The target was the PH domain-containing protein DDB_G0287875 of Dictyostelium discoideum. Its site was a stretch of strands and loops rich in arginine and lysine, and the binder was a 119-residue nanobody (VHH).

Target sequence: SKGKSGWLLRKRPGRYDKLYSVSKADKYLRLYENEDTDNDPLYELSLENSIIELKQDLHLQLTLGNSERYIFTHESESEIVSWAQELQATMN

Starting nanobody: AVQLQASGGGFVQPGGSLRLSCAASGFLFSSHEMGWFRQAPGKEREFVSSIDSIGKSISYADSVKGRFTISRDNSKNTVYLQMNSLRAEDTATYYCARYEFRDDAFDIWGQGTQVTVSS

A model of the two together, with the target as the first chain:
Amino acid sequence: SKGKSGWLLRKRPGRYDKLYSVSKADKYLRLYENEDTDNDPLYELSLENSIIELKQDLHLQLTLGNSERYIFTHESESEIVSWAQELQATMN
Amino acid sequence: AVQLQASGGGFVQPGGSLRLSCAASGFLFSSHEMGWFRQAPGKEREFVSSIDSIGKSISYADSVKGRFTISRDNSKNTVYLQMNSLRAEDTATYYCARYEFRDDAFDIWGQGTQVTVSS
Repeated sequence: SKGKSGWLLRKRPGRYDKLYSVSKADKYLRLYENEDTDNDPLYELSLENSIIELKQDLHLQLTLGNSERYIFTHESESEIVSWAQELQATMN
Repeated sequence: AVQLQASGGGFVQPGGSLRLSCAASGFLFSSHEMGWFRQAPGKEREFVSSIDSIGKSISYADSVKGRFTISRDNSKNTVYLQMNSLRAEDTATYYCARYEFRDDAFDIWGQGTQVTVSS
């Protein structure tokens, strides 16, 4: 996998948080407040032993090895599909 | 069976403190955001606070900010609400609830614990 960067919407009760998301070959998904990735990420998610599921409503469900669950989506269907493919490829 | 059991309520004077606990069973606790709500007699149930699955993203109702603190311990399947500087208007039954993202709603509720703030 070459990695991927871009905005994702993370589902929260009654809202979506817009997070700048970065996936790299080190098998982490990092979520930032904005595109300035020189700052520390808000979340650093280990993809090791995780499960990626793209649901029919185009929500990407990421379940980490420790059972923590994160739900993402995007305005663009092609973009969320691309993220699902990228994250799955990173884990293989 | 999915269950949420809230406890820790009681009688307290204005300015006092209470810590509520909500023990969860029957589901993967660490996979769910959790919330606290309250309902006083004659009023609609209102949101108090919520916490994401790992305790990093937290929301509070304006009326409780700076006085209440939500936290969770995933190893104990428990969410907490520390309530400080209590006021008479905090008197209510407090409920914990599990968030279900597919419905964008809290779908499982505890039976509640009574908090009474009175001289």

Residues are numbered sequentially along each chain, not by an antibody scheme. All structures and binding outcomes came from computational prediction, not from measurement.

At the start, the nanobody's first binding loop, CDR1, touched target R12, P13, S67 and R69. CDR2 met target R10, R12, R15 and the surface around Y43, while CDR3 covered target K11 through G14 and reached I71. This design was the first lead.

## Variant 1: S59→W

Against the target, S59→W made for a far worse predicted binder. In CDR2, S59 had formed a hydrogen bond with target R15. The bulky indole may not have fitted there, but the complex was too uncertain for its contacts to be read. The mutation was dropped.

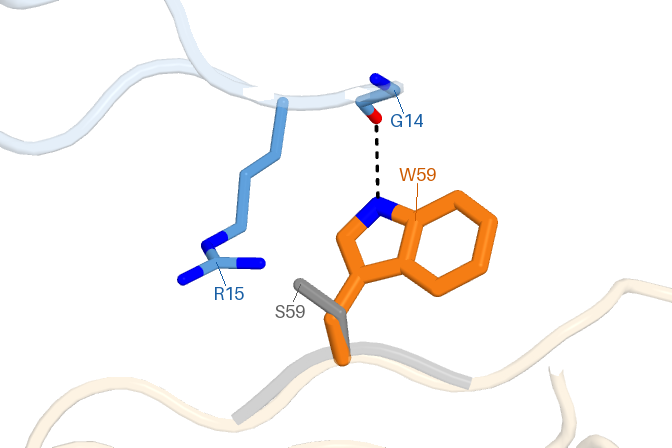
S59→W near target G14 and R15, with the old binder overlaid on the new pose, the old side chain gray, the new one orange and target residues blue. Each close-up shows one of several predicted models, with close polar atoms joined by dashes; only those that persist from model to model count as bonds in the text.

## Variant 2: S59→Q

For predicted binding, S59→Q was very harmful. Glutamine can form hydrogen bonds, as serine had with target R15, but it is longer. No reliable binding arrangement emerged to explain the loss, and the starting design remained the current lead.

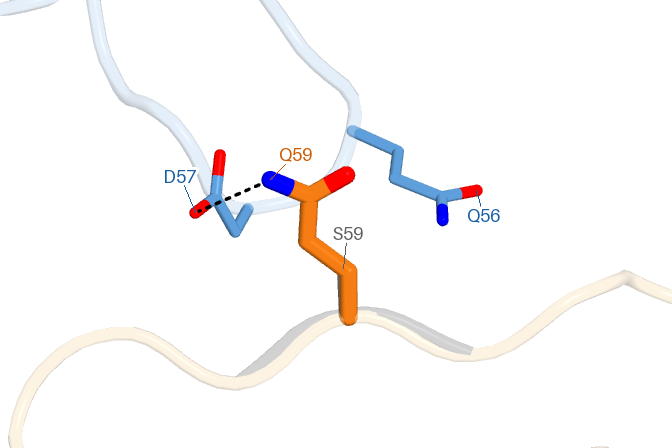
S59→Q with target Q56 and D57, the old binder overlaid on the new pose.

## Variant 3: S59→D

Next to the current lead, the S59→D variant was predicted to bind better. The hydrogen bond to target R15 gave way to salt bridges with both R12 and R15. A short, negatively charged side chain apparently suited these arginines as the larger, neutral ones had not. This variant became the current lead.

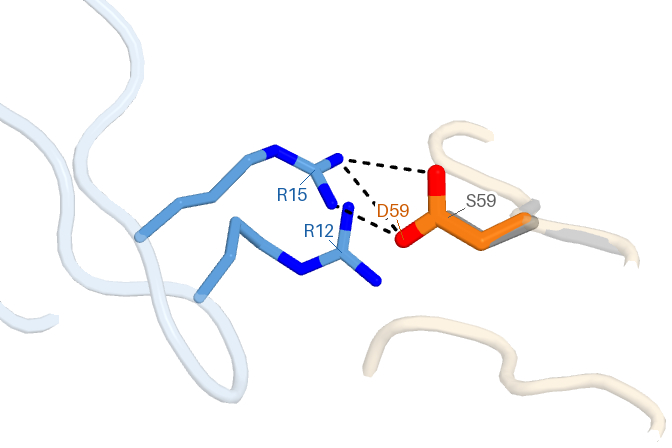
S59→D beside target R12 and R15.

## Variant 4: S57→D

According to the prediction, the S57→D variant bound much like the current lead. This CDR2 position kept its backbone hydrogen bond to target R12 and gained salt bridges with R12 and R15, but its new charge lay near target D17. Binder D52 and K56 also lost hydrogen bonds to target Y43 and L42, respectively. Gains and costs may have cancelled, and serine stayed.

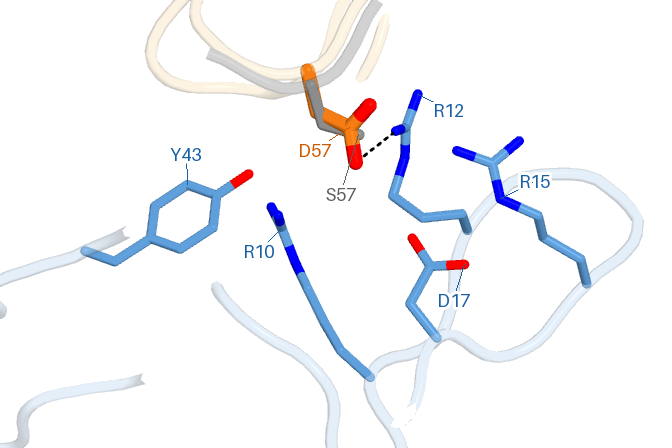
S57→D among target R10, R12, R15, D17 and Y43.

## Variant 5: S30→I

In the S30→I variant, modelled binding was stronger than in the current lead. Serine at this CDR1 position had only grazed target N66 through R69, whereas isoleucine packed against S67 and E68. The larger, nonpolar side chain probably improved the fit enough to outweigh packing lost by binder S31 and Y99. The mutation was carried forward.

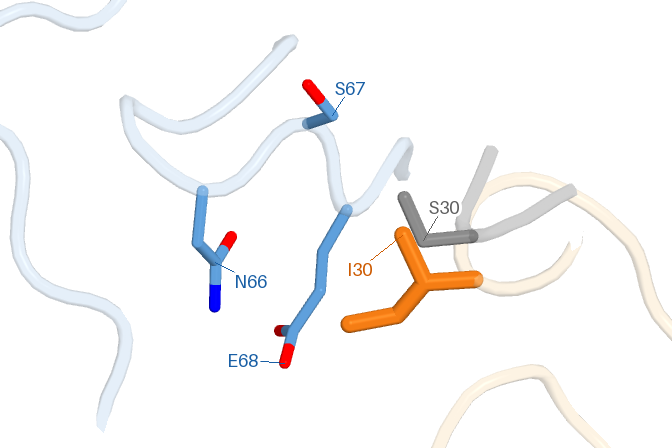
S30→I beside target N66, S67 and E68.

## Variant 6: S57→M

S57→M amounted to a roughly neutral mutation for predicted binding. Methionine gave up serine's hydrogen bond to target R12 and rested against the ring of target Y43 instead. The trade of a polar contact for a nonpolar one seemed about even, and the current lead was unchanged.

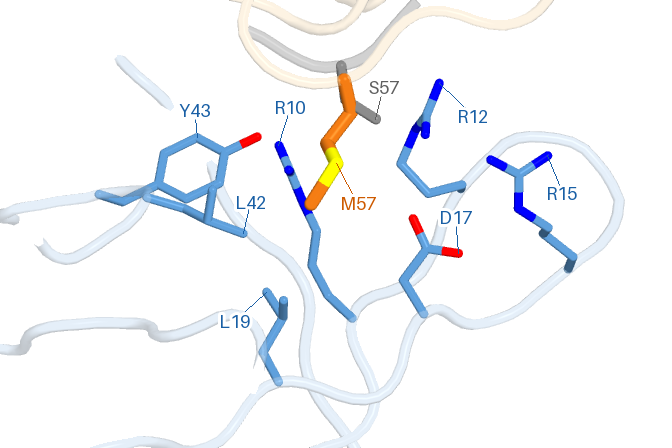
S57→M among target R12, R15, D17, L42 and Y43.

## Variant 7: S50→D

S50→D made for a slightly better binder in the prediction. In CDR2, S50 had scarcely reached target R12, but aspartate formed a salt bridge with it and packed against target P13. Binder D59 lost its own bridge to R12, so the margin may have been small because one charge pair replaced another. D50 was kept.

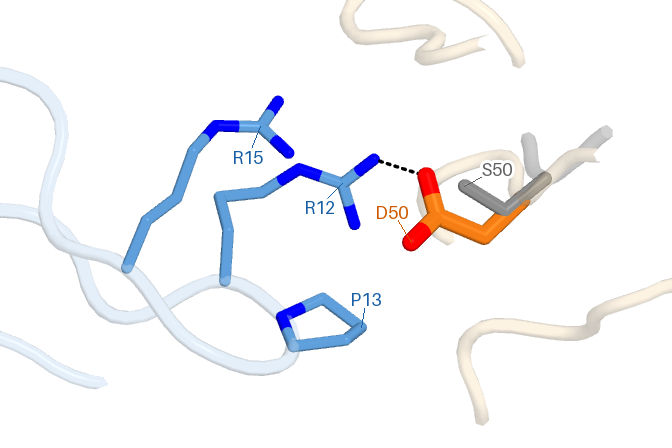
S50→D beside target R12, P13 and R15.

## Variant 8: F106→R

For computed binding, F106→R was severely harmful. The CDR3 phenylalanine had rested on target P13, a favorable pairing of an aromatic ring with proline. The variant could not be placed on the target with confidence, so lost packing and added positive charge near a basic site were only plausible causes. F106 stayed.

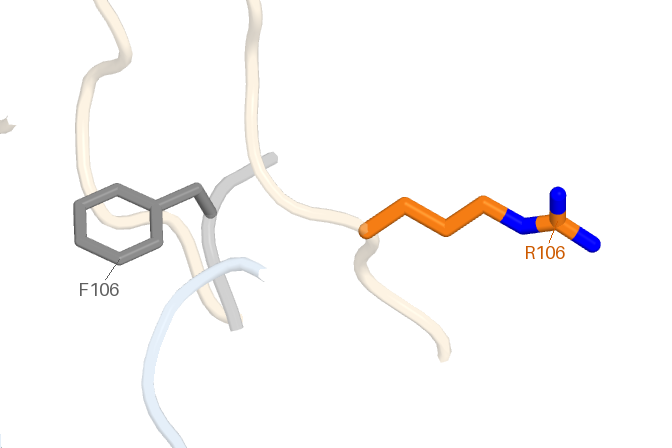
F106→R, the old binder overlaid on the new pose, with no target residue near enough to draw.

## Variant 9: E33→Y

Compared with the current lead, the E33→Y variant was expected to bind worse. In CDR1, E33 had formed salt bridges with target R10 and R12. Tyrosine instead made hydrogen bonds to target R10 and the K11 backbone, and lay against R12 and P13. Although some neighbors gained contacts, binder I54 lost its packing on target Y43, and binder S57 its packing and backbone hydrogen bond with target R12. The ring may have unsettled CDR2, and it was not retained.

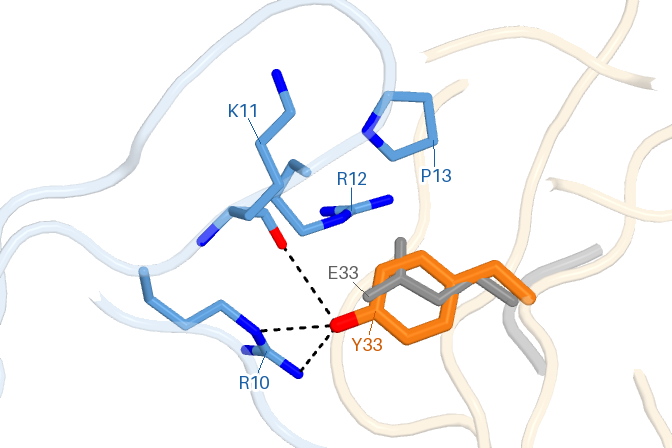
E33→Y beside target R10, K11, R12 and P13.

## Variant 10: E33→Q

By the prediction, the E33→Q variant bound better than the current lead. Glutamine also gave up the salt bridges, forming hydrogen bonds with target R12 and the K11 backbone. Binder D59 regained its bridge to target R12, and binder D52 packed against target R10.

Lost charge alone was therefore unlikely to explain the tyrosine result. Glutamine can donate a hydrogen bond to a backbone carbonyl while keeping glutamate's size, which probably spared its neighbors. Q33 was carried forward.

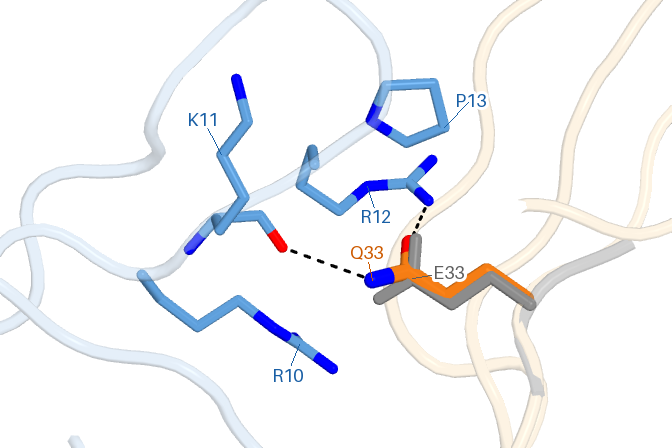
E33→Q beside target R10, K11, R12 and P13.

## Variant 11: H32→Y + D50→W + Y99→H

With H32→Y + D50→W + Y99→H, predicted binding was far weaker than in the current lead. Beforehand, H32 in CDR1 had brushed target R69, binder D50 had paired with target R12, and both D50 and Y99 of CDR3 had touched target P13. No dependable complex emerged afterward. Replacing a paired aspartate with a bulky ring was a plausible cause, but no single mutation could be blamed. All three were dropped.

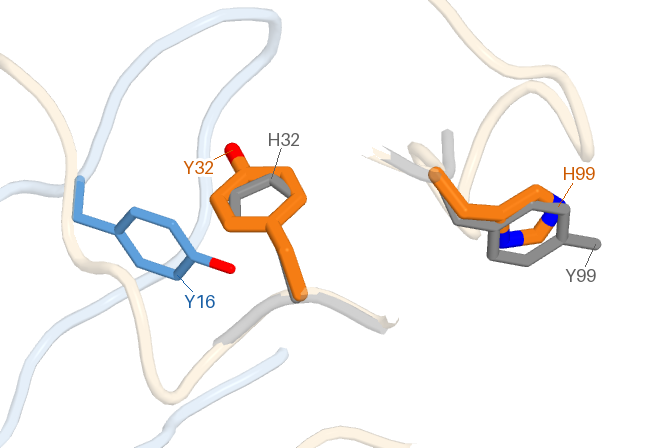
Y99→H and H32→Y with target Y16, the old binder overlaid on the new pose.

## Variant 12: I51→Q + Y99→F + F101→Y

I51→Q + Y99→F + F101→Y was an essentially neutral change for modelled binding. Position 51 in CDR2 remained at the fringe of target R12. In CDR3, F99 extended its packing from target P13 to K11 and R12, while Y101 lay against target I71 as phenylalanine had. Keeping both aromatic rings probably preserved the fit. The current lead stood.

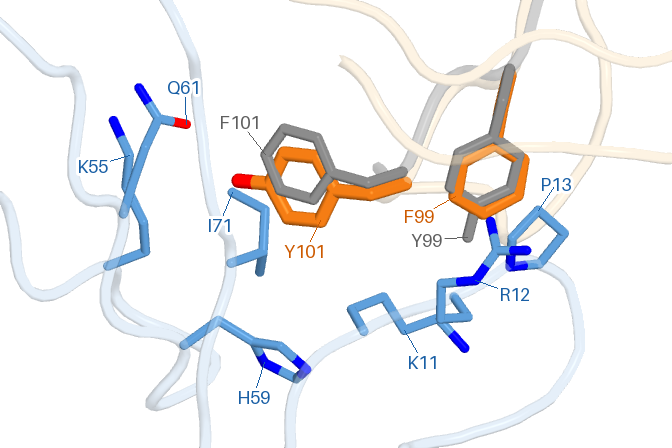
Y99→F and F101→Y among target K11, R12, P13 and I71.

## Variant 13: H32→Y + K56→V + F101→W

Against the target, H32→Y + K56→V + F101→W made for a better predicted binder. Binder Y32, like the histidine, only skimmed target R69. In CDR2, valine kept lysine's packing on target Y43, added L42 and removed a positive charge. In CDR3, tryptophan reached beyond target I71 to K55 and H59. Broader packing may have explained the gain, though the mutations were not tested separately. All three were kept.

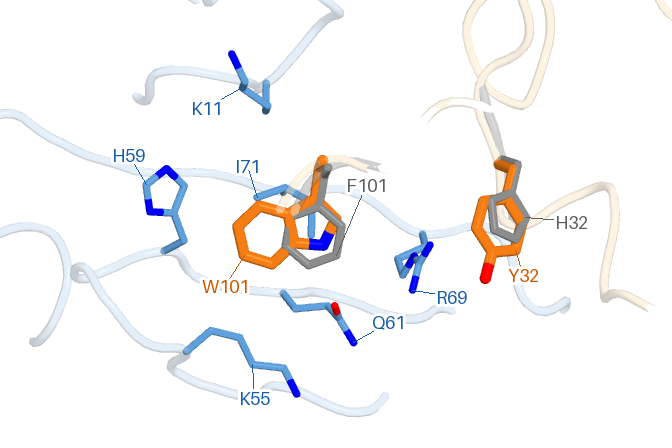
F101→W and H32→Y among target K55, H59, R69 and I71.

## Variant 14: S31→D

For predicted binding, S31→D was harmful. The CDR1 serine had formed a hydrogen bond with the backbone of target S67, whereas aspartate made only glancing contact with S67, E68 and R69. Binder D50 and D52 also lost some packing. The carboxylate probably could not replace the hydroxyl as a donor, and may have been repelled by target E68. Serine stayed.

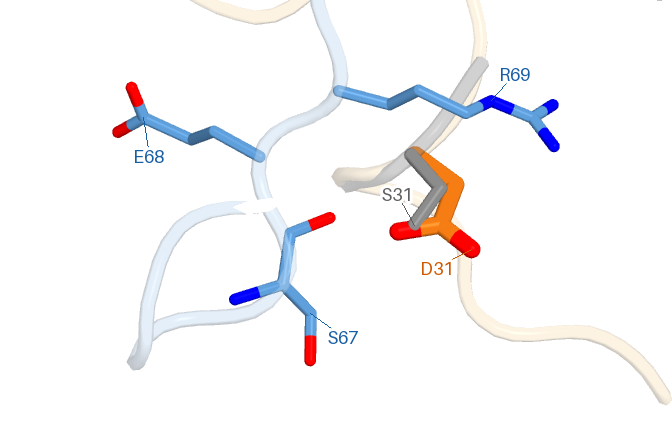
S31→D beside target S67, E68 and R69.

## The final design and the target's preferences

Variant 13 was the best overall, with far better predicted binding than the start. It carried S30→I + H32→Y + E33→Q + S50→D + K56→V + S59→D + F101→W.

Final sequence: AVQLQASGGGFVQPGGSLRLSCAASGFLFISYQMGWFRQAPGKEREFVSDIDSIGVSIDYADSVKGRFTISRDNSKNTVYLQMNSLRAEDTATYYCARYEWRDDAFDIWGQGTQVTVSS

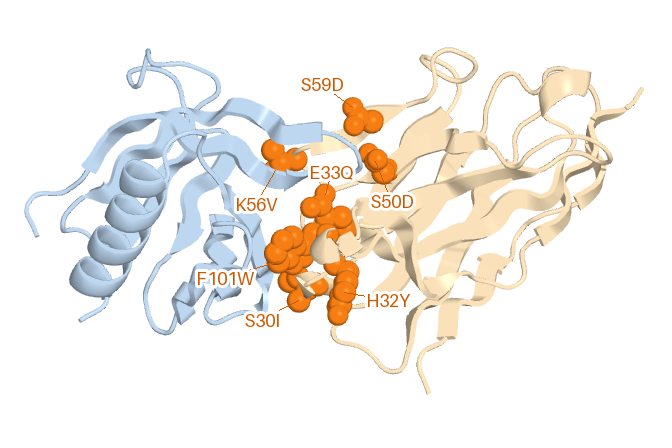
The final complex, with the target pale blue, the binder pale orange and side chains that differ from the start as orange spheres.

The predictions favored short acidic side chains facing target R10, R12 and R15: aspartate at binder position 59 and, more modestly, at 50, alongside the unvaried D52. Neutral hydrogen-bond donors were preferred where the binder met the target backbone, with glutamine at 33 and serine at 31.

Around this polar center, the predictions favored nonpolar packing, with isoleucine at binder position 30 and aromatic rings at 99 and 106 against target P13. Binder V56 on target L42 and Y43, and binder W101 on target K55, H59 and I71, were supported only as a set with Y32.

The changes to avoid in the binder were tryptophan or glutamine at 59, tyrosine at 33, arginine at 106 and the combination containing W50. Even on this basic site, added negative charge was favored only in the right surroundings: aspartate gained nothing at 57, near target D17, and weakened predicted binding at 31.